# Designing a minibinder for LUC7 like

The target is LUC7 like, from Amniota.

Target sequence: MDLGECTKIHDLALRADYEIASKERDLFFELDAMDHLESFIAECDRRTELAKKRLAETQEEISAEVSAKAEKVHELNEEIGKLLAKAEQLGAEGNVDESQKILMEVEKVRAKKKEAEEEYRNSMPASSFQQQKLRVCEVCSAYLGLHDNDRRLADHFGGKLHLGFIQIREKLDQLRSR

Starting binder: SSIIIDEMIEEAAEAFREYMDEEDELVDNYLESEDDDDEEEDEEFFENMQELENEGGGLFVEFFIYLIEMIDEEE

This is the structural model for those sequences.
């Protein structure tokens, strides 16, 4: 009985099978990971649209002119939040001079925000529905307050959730470009 | 190996759903309030939302960032 040669042939076959499975697993892992990332982003985007629809249910009671003033405040909040997050990142990297430049820009944008808030307030009654105080982040589907202070803006736009979704979206764009 | 990764993906998806459910509950309660000018209620709501975002919302994102890093290591 020639068990010695059978054992060698069996061992080589097992090594070949193992090598093939490892390469197929690596390929399936990347494709499987990409599918999961796409599904995750698609769920986030669907949630964003549902949240926007939910908030818009009471917009019939507000003129388009008043609504546009609120959107201006929201846009300035986004700008402030992104600048604050960048200033924090630069400071953590030791780029103090660049961080200070960004903080000076924040002061200019904050002045514009105060003006926009005054215009919005002057166009509205003394009180407003809760829906009108909320907006939705297009990146991570989180709810944002129209009158959020700098601390909350920095915490969101520099936060793990927001920055993480940015990285996931950027990676997906990179993978899709091939 | 791949069974462990699939289990981690399922845990991350569950954490995301749990975060969304908690956020929806907070928002539901806030939107049902008829006290439009209660600054203390607004402050409490936005602090609770931010705390939820900082603690609960980031966990599943950290796993997917790890997944991206594993893909990059293959290159």

All complexes described here are computer models, and every binding outcome is a prediction drawn from them, not a measurement.

## Round 1

Q: What happens with alanine in place of the binder's Ser1, lysine in place of Val27, proline in place of Ser33 and aspartate in place of Glu43?

A: Predicted binding is weaker, so the starting design remains the current lead. Lys27 keeps valine's contact with target Tyr143 but brings a positive charge near target Arg47. Repulsion may contribute, though the other mutations and a shifted pose leave the cause uncertain.

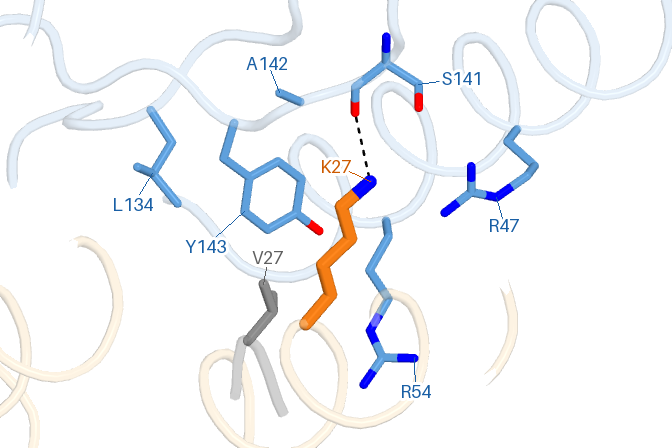
Lysine in place of Val27 near target Arg47 and Tyr143, with the old side chain gray, the new one orange and target residues blue. Each close-up shows one of several predicted models, with close polar atoms joined by dashes; the text follows the consensus of the predictions, so the two can differ.

## Round 2

Q: How does the binder fare with alanine in place of Glu7 and Ile9, leucine in place of Ala13 and tyrosine in place of Leu31?

A: It comes out ahead in the prediction and becomes the current lead. In the first helix, Leu13 reaches target Phe40 and Glu43, where alanine had no steady contact. Tyr31 trades leucine's partners, target Arg54, Gln130 and Gln131, for Thr58, Gln59 and Leu134, hydrogen-bonding to Gln59. The larger side chains plausibly bury more surface, but neither is tested alone.

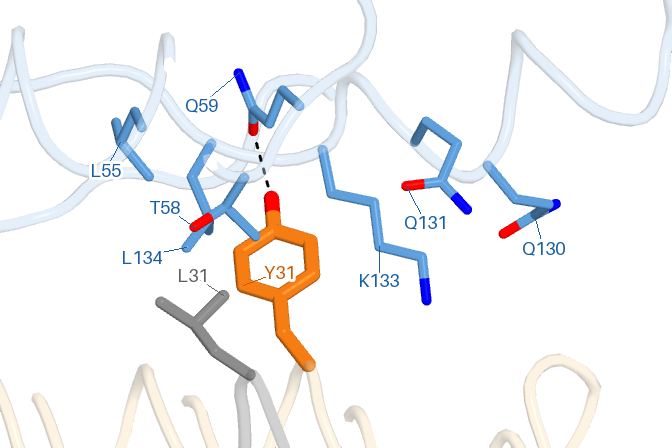
Tyrosine in place of Leu31, with target Thr58, Gln59 and Leu134.

## Round 3

Q: What about tyrosine in place of Glu53 and methionine in place of Ile71, both in the second helix?

A: The ranking is about the same, and the current lead stays. Tyr53 gives up a salt bridge to target Arg152 but hydrogen-bonds to the backbone of target His156 and His162. Met71 keeps isoleucine's partners and adds target Phe29.

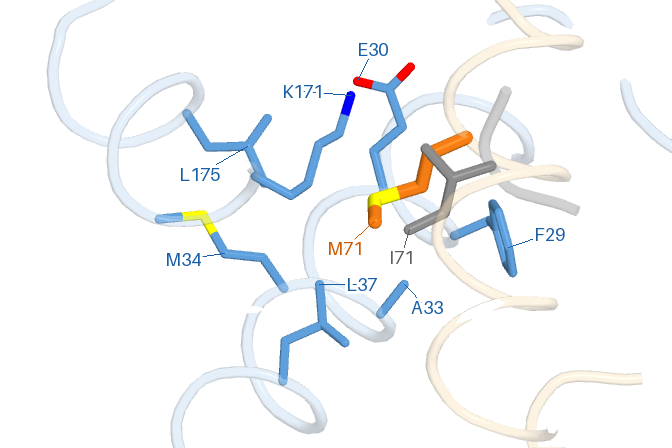
Methionine in place of Ile71, with target Phe29, Ala33 and Leu175.

## Round 4

Q: What follows from proline in place of Ile5, phenylalanine in place of Tyr31, leucine in place of Phe46 and glutamine in place of Glu75?

A: Predicted binding holds level, and none is kept. Phe31 retains tyrosine's nonpolar contacts without the hydrogen bond to target Gln59, suggesting that the hydroxyl is dispensable. Pro5 loses target Phe29, but binder Ile3 picks it up.

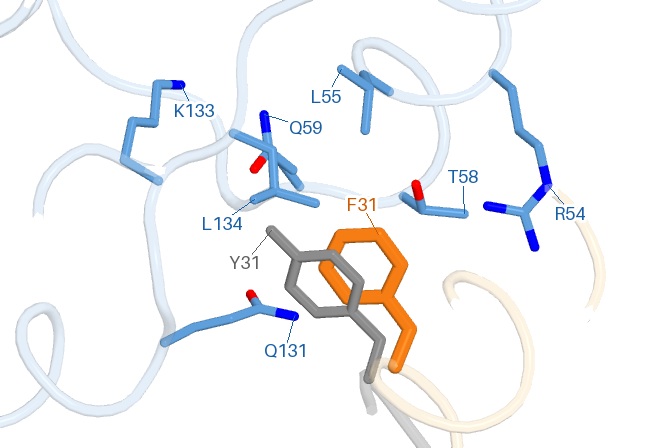
Phenylalanine in place of Tyr31, with target Leu55, Thr58, Gln59 and Leu134.

## Round 5

Q: How does the design respond to glutamate in place of Met20, aspartate in place of Gln50, leucine in place of Glu53 and asparagine in place of Ile65?

A: It is a poorer predicted binder and is set aside. Glu20 pairs with target Arg46 but sits near the like charge of target Glu43. Positions 50 and 53 lose their polar bonds to target Arg152, and polar Asn65 largely leaves the surface isoleucine covered at target Gly164, Gln167 and Ile168. Any of these could contribute.

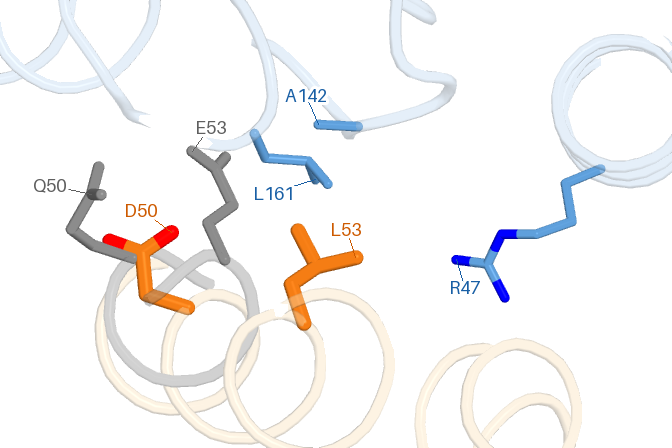
Leucine in place of Glu53 and aspartate in place of Gln50, with target Arg47, Ala142 and Leu161 and the old binder laid onto the new pose.

## Round 6

Q: What do phenylalanine in place of Leu13 and alanine in place of Glu75 do?

A: They leave predicted binding much as it was and are dropped. Phe13 keeps target Phe40 and Glu43 and adds Ser39, so a ring appears to fit. Ala75, at the binder's end, loses an apparently expendable salt bridge to target Arg178.

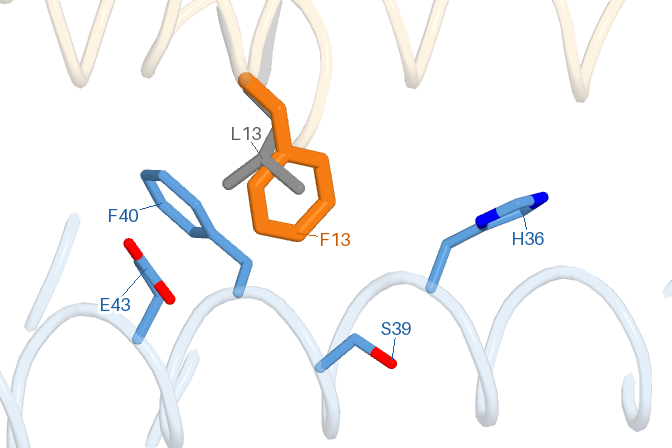
Phenylalanine in place of Leu13, with target Ser39, Phe40 and Glu43.

## Round 7

Q: Where do tryptophan in place of Asp28 and aspartate in place of Phe60 leave the design?

A: It ranks alongside the current lead, which stands. Trp28 exchanges a salt bridge to target Arg54 for broad contact from Arg54 to Phe129 and Tyr143. Asp60 loses phenylalanine's hold on target Phe40 and Leu161, and the pose shifts. A gain may be masking a loss.

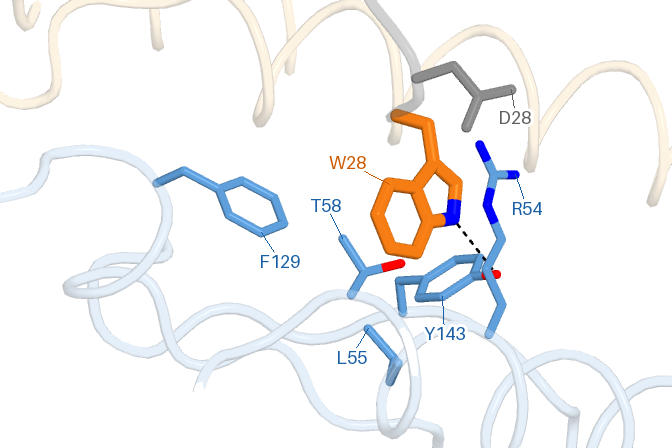
Tryptophan in place of Asp28, with target Arg54, Leu55, Thr58, Phe129 and Tyr143.

## Round 8

Q: What comes of phenylalanine in place of Tyr19, glutamate in place of Asp36, glutamine in place of Phe45 and lysine in place of Met70?

A: Together they are predicted to impair binding and are discarded. Gln45 loses the ring's contact with target Leu134, and binder Met49 leaves target Tyr143. Lys70 still meets target Phe29. Thinner nonpolar cover around Leu134 and Tyr143 is a plausible, unproven cause.

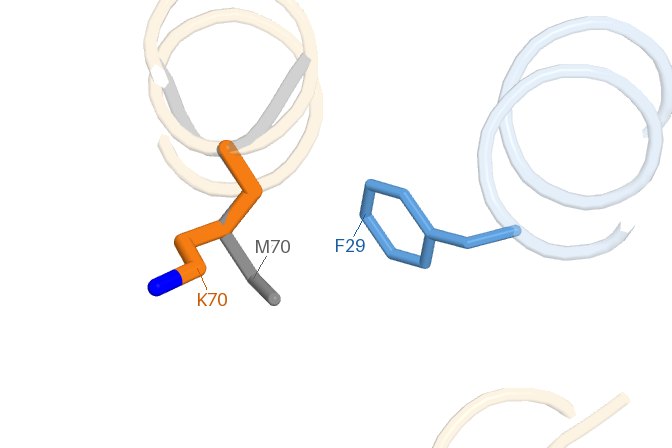
Lysine in place of Met70, with target Phe29.

## Round 9

Q: What is the effect of tyrosine in place of Arg17 and arginine in place of Glu74?

A: The prediction hardly moves, so neither is kept. Tyr17 replaces a salt bridge to target Glu43 with a hydrogen bond. Arg74 removes a negative charge near target Asp26 and Glu30 but forms no salt bridge with them.

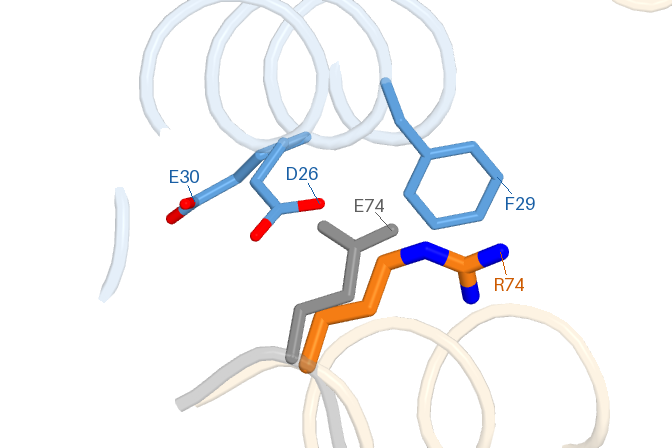
Arginine in place of Glu74, with target Asp26, Phe29 and Glu30.

## Round 10

Q: And asparagine in place of Asp28 with alanine in place of Met70?

A: Predicted binding is essentially unchanged, as is the current lead. Asn28 loses the salt bridge to target Arg54, while Ala70 still touches target Phe29. Neither the charge nor the long side chain seems necessary.

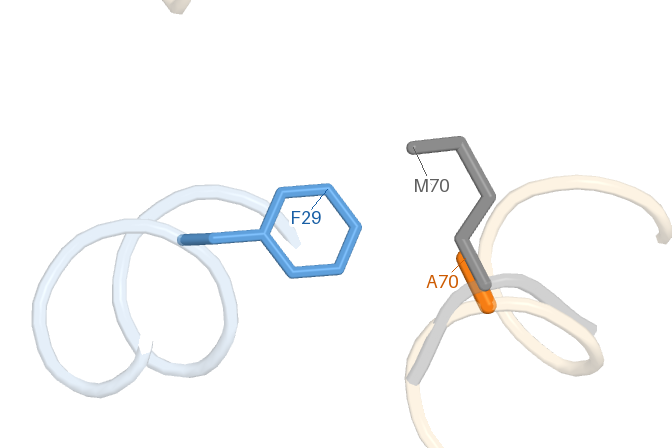
Alanine in place of Met70, with target Phe29.

## Round 11

Q: What results from glutamate in place of Asp24 and glutamine in place of Glu75?

A: The variant ties in the prediction and is not adopted. The longer Glu24 keeps the salt bridge to target Arg54 and the hydrogen bond to Tyr143 but loses Arg47. Gln75 only grazes target Arg178.

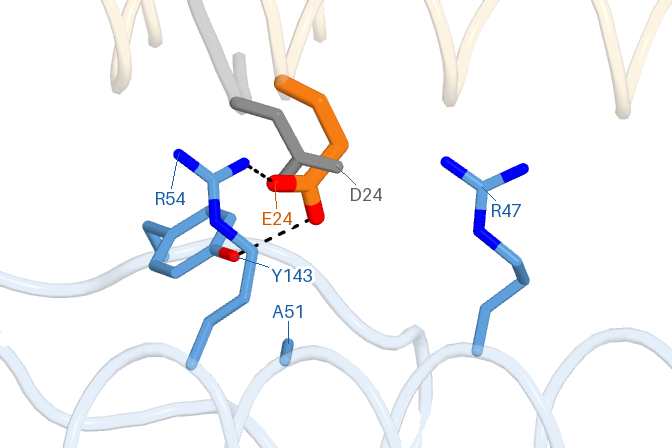
Glutamate in place of Asp24, with target Arg47, Arg54 and Tyr143.

## Round 12

Q: How do tyrosine in place of Phe46 and phenylalanine in place of Glu53 perform?

A: They rank about even with the current lead, which remains. Phe53 retains only target Leu161, losing glutamate's bonds to Arg152 and His156. Tyr46 and binder Glu43 now engage target Arg152, perhaps compensating.

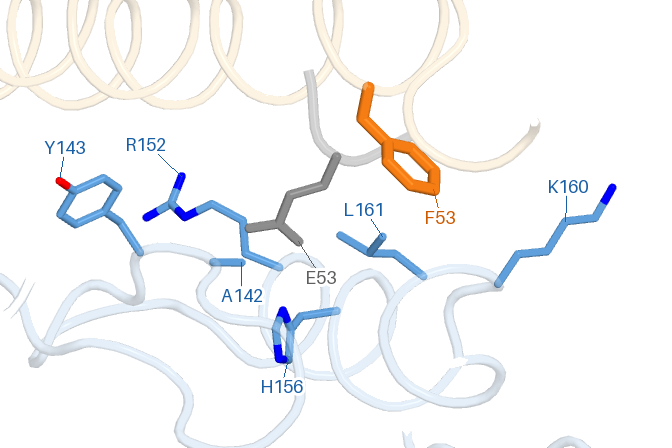
Phenylalanine in place of Glu53, with target Arg152, His156 and Leu161.

## Round 13

Q: What happens with threonine in place of Asp6, asparagine in place of Asp28, serine in place of Gly57 and isoleucine in place of Glu74?

A: Predicted binding stays similar, and nothing is carried forward. Thr6 preserves the hydrogen bond to target His36, and Ser57 rests against target Lys160 and Leu161. Thr6 and Ile74 remove like charges near target Asp32, Asp26 and Glu30, without evident benefit.

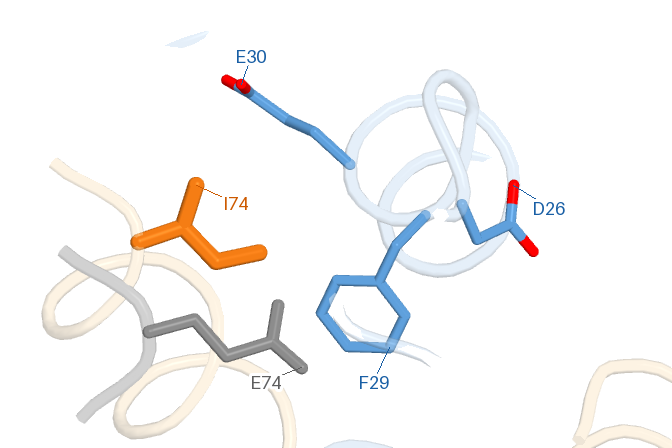
Isoleucine in place of Glu74, with target Asp26, Phe29 and Glu30.

## Round 14

Q: What about leucine in place of Arg17, asparagine in place of Asp24, phenylalanine in place of Gln50 and isoleucine in place of Glu53?

A: This design comes out behind in the prediction and is dropped. Neutral Asn24 still hydrogen-bonds to target Tyr143 but cannot form salt bridges with Arg47 and Arg54. The other mutations remove polar bonds to target Glu43, Arg152 and His156. Positions 17 and 53 tolerated earlier replacements, so the cause may be the lost charge at 24 or the accumulated losses.

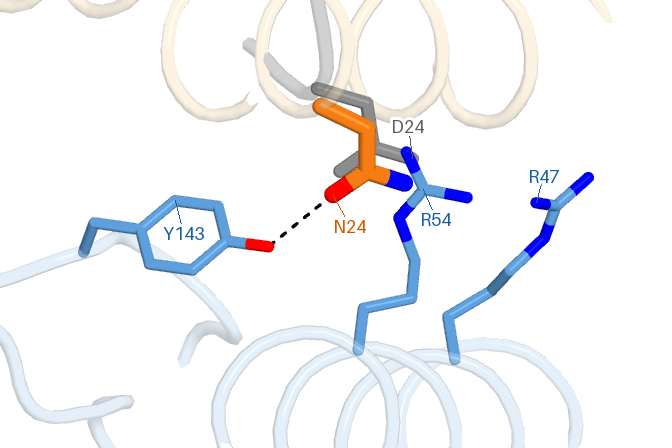
Asparagine in place of Asp24, with target Arg47, Arg54 and Tyr143.

## Round 15

Q: What follows from leucine in place of Glu23, serine in place of Glu53, isoleucine in place of Val61 and leucine in place of Phe64?

A: The ranking shows no clear change, and the current lead holds. Ile61 and Leu64 preserve the nonpolar contacts with target Leu37, Phe40, Leu161, Phe165 and Ile168. Leu23 and Ser53 give up salt bridges to target Arg47 and Arg152, though binder Glu43 takes up Arg152.

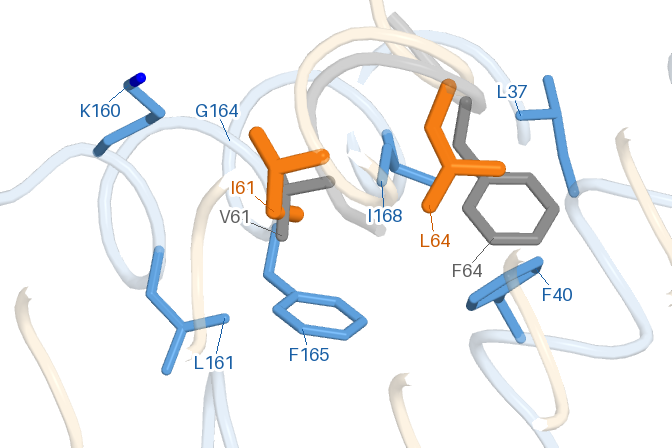
Isoleucine in place of Val61 and leucine in place of Phe64, with target Leu37, Phe40, Leu161, Phe165 and Ile168.

## Round 16

Q: What do glutamine in place of Met20 and leucine in place of Phe46 bring?

A: Predicted binding is stronger, and this becomes the current lead. Gln20 lies against target Arg47 as methionine did and adds a backbone-mediated hydrogen bond to it. Leu46 keeps target Asp148 but loses Leu134 and Gly145. A neutral polar residue may suit these charged surroundings, but the contacts explain little, and neither mutation is tested alone.

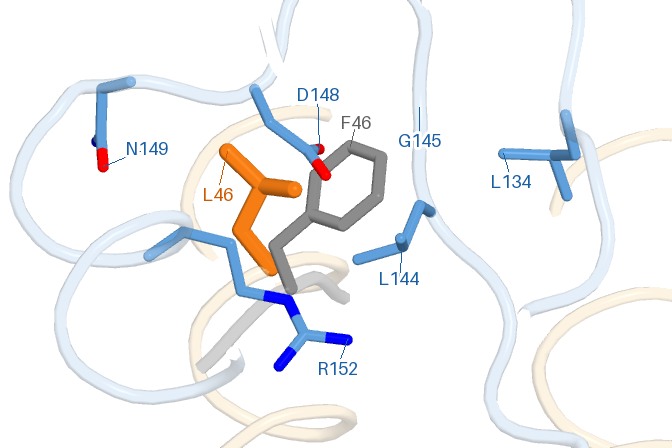
Leucine in place of Phe46, with target Leu134, Gly145 and Asp148.

## Round 17

Q: How does the design fare with leucine in place of Met49, alanine in place of Gln50, threonine in place of Glu53 and leucine in place of Ile65?

A: It ranks about the same, so the current lead stays. Ala50 and Thr53 lose polar bonds to target Arg152, which binder Glu43 again picks up. Leu49 only brushes target Tyr143, while Leu65 keeps isoleucine's partners.

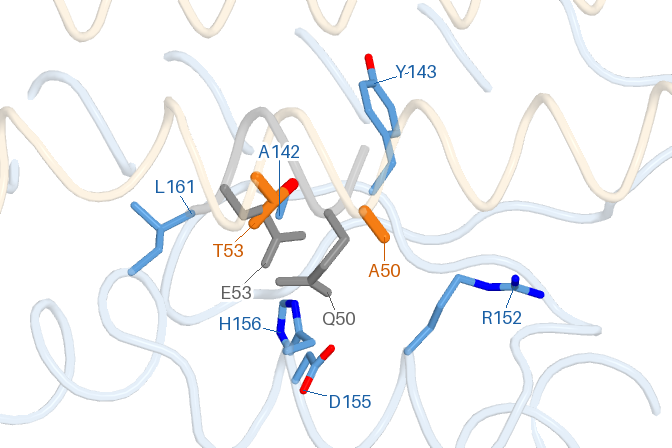
Threonine in place of Glu53 and alanine in place of Gln50, with target Arg152, His156 and Leu161.

## The final design

The best design comes from round 16 and carries Ala7, Ala9, Leu13, Gln20, Tyr31 and Leu46. It is a far better predicted binder than the start, with a confidently modeled interface.

Final binder: SSIIIDAMAEEALEAFREYQDEEDELVDNYYESEDDDDEEEDEEFLENMQELENEGGGLFVEFFIYLIEMIDEEE

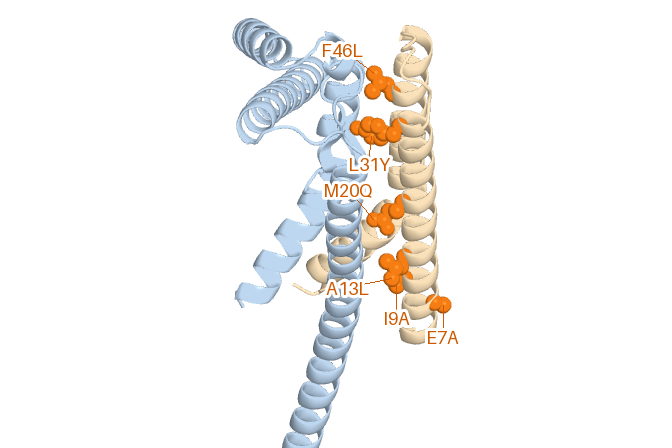
The final complex, with the target pale blue, the binder pale orange and side chains that differ from the start as orange spheres.

## What the target wants

The predictions favor nonpolar side chains at binder positions 13, 16, 61, 64, 65 and 68, covering target Leu37, Phe40, Leu161, Phe165 and Ile168. Similar hydrophobic replacements are tolerated at 13, 61, 64 and 65. Around target Leu134 and Tyr143, they favor nonpolar residues at 27, 45 and 49 and an aromatic ring at 31.

Beside target Arg47 and Arg54, the best design has an acid at 24 and glutamine at 20. Position 53 accepts varied side chains, and charges at 28, 74 and 75 seem to matter little.

The predictions caution against lysine at 27, glutamate at 20, polar residues at 45 or 65, and removing the charge at 24 along with other polar bonds. Each appears only alongside other mutations, so these warnings are inferences.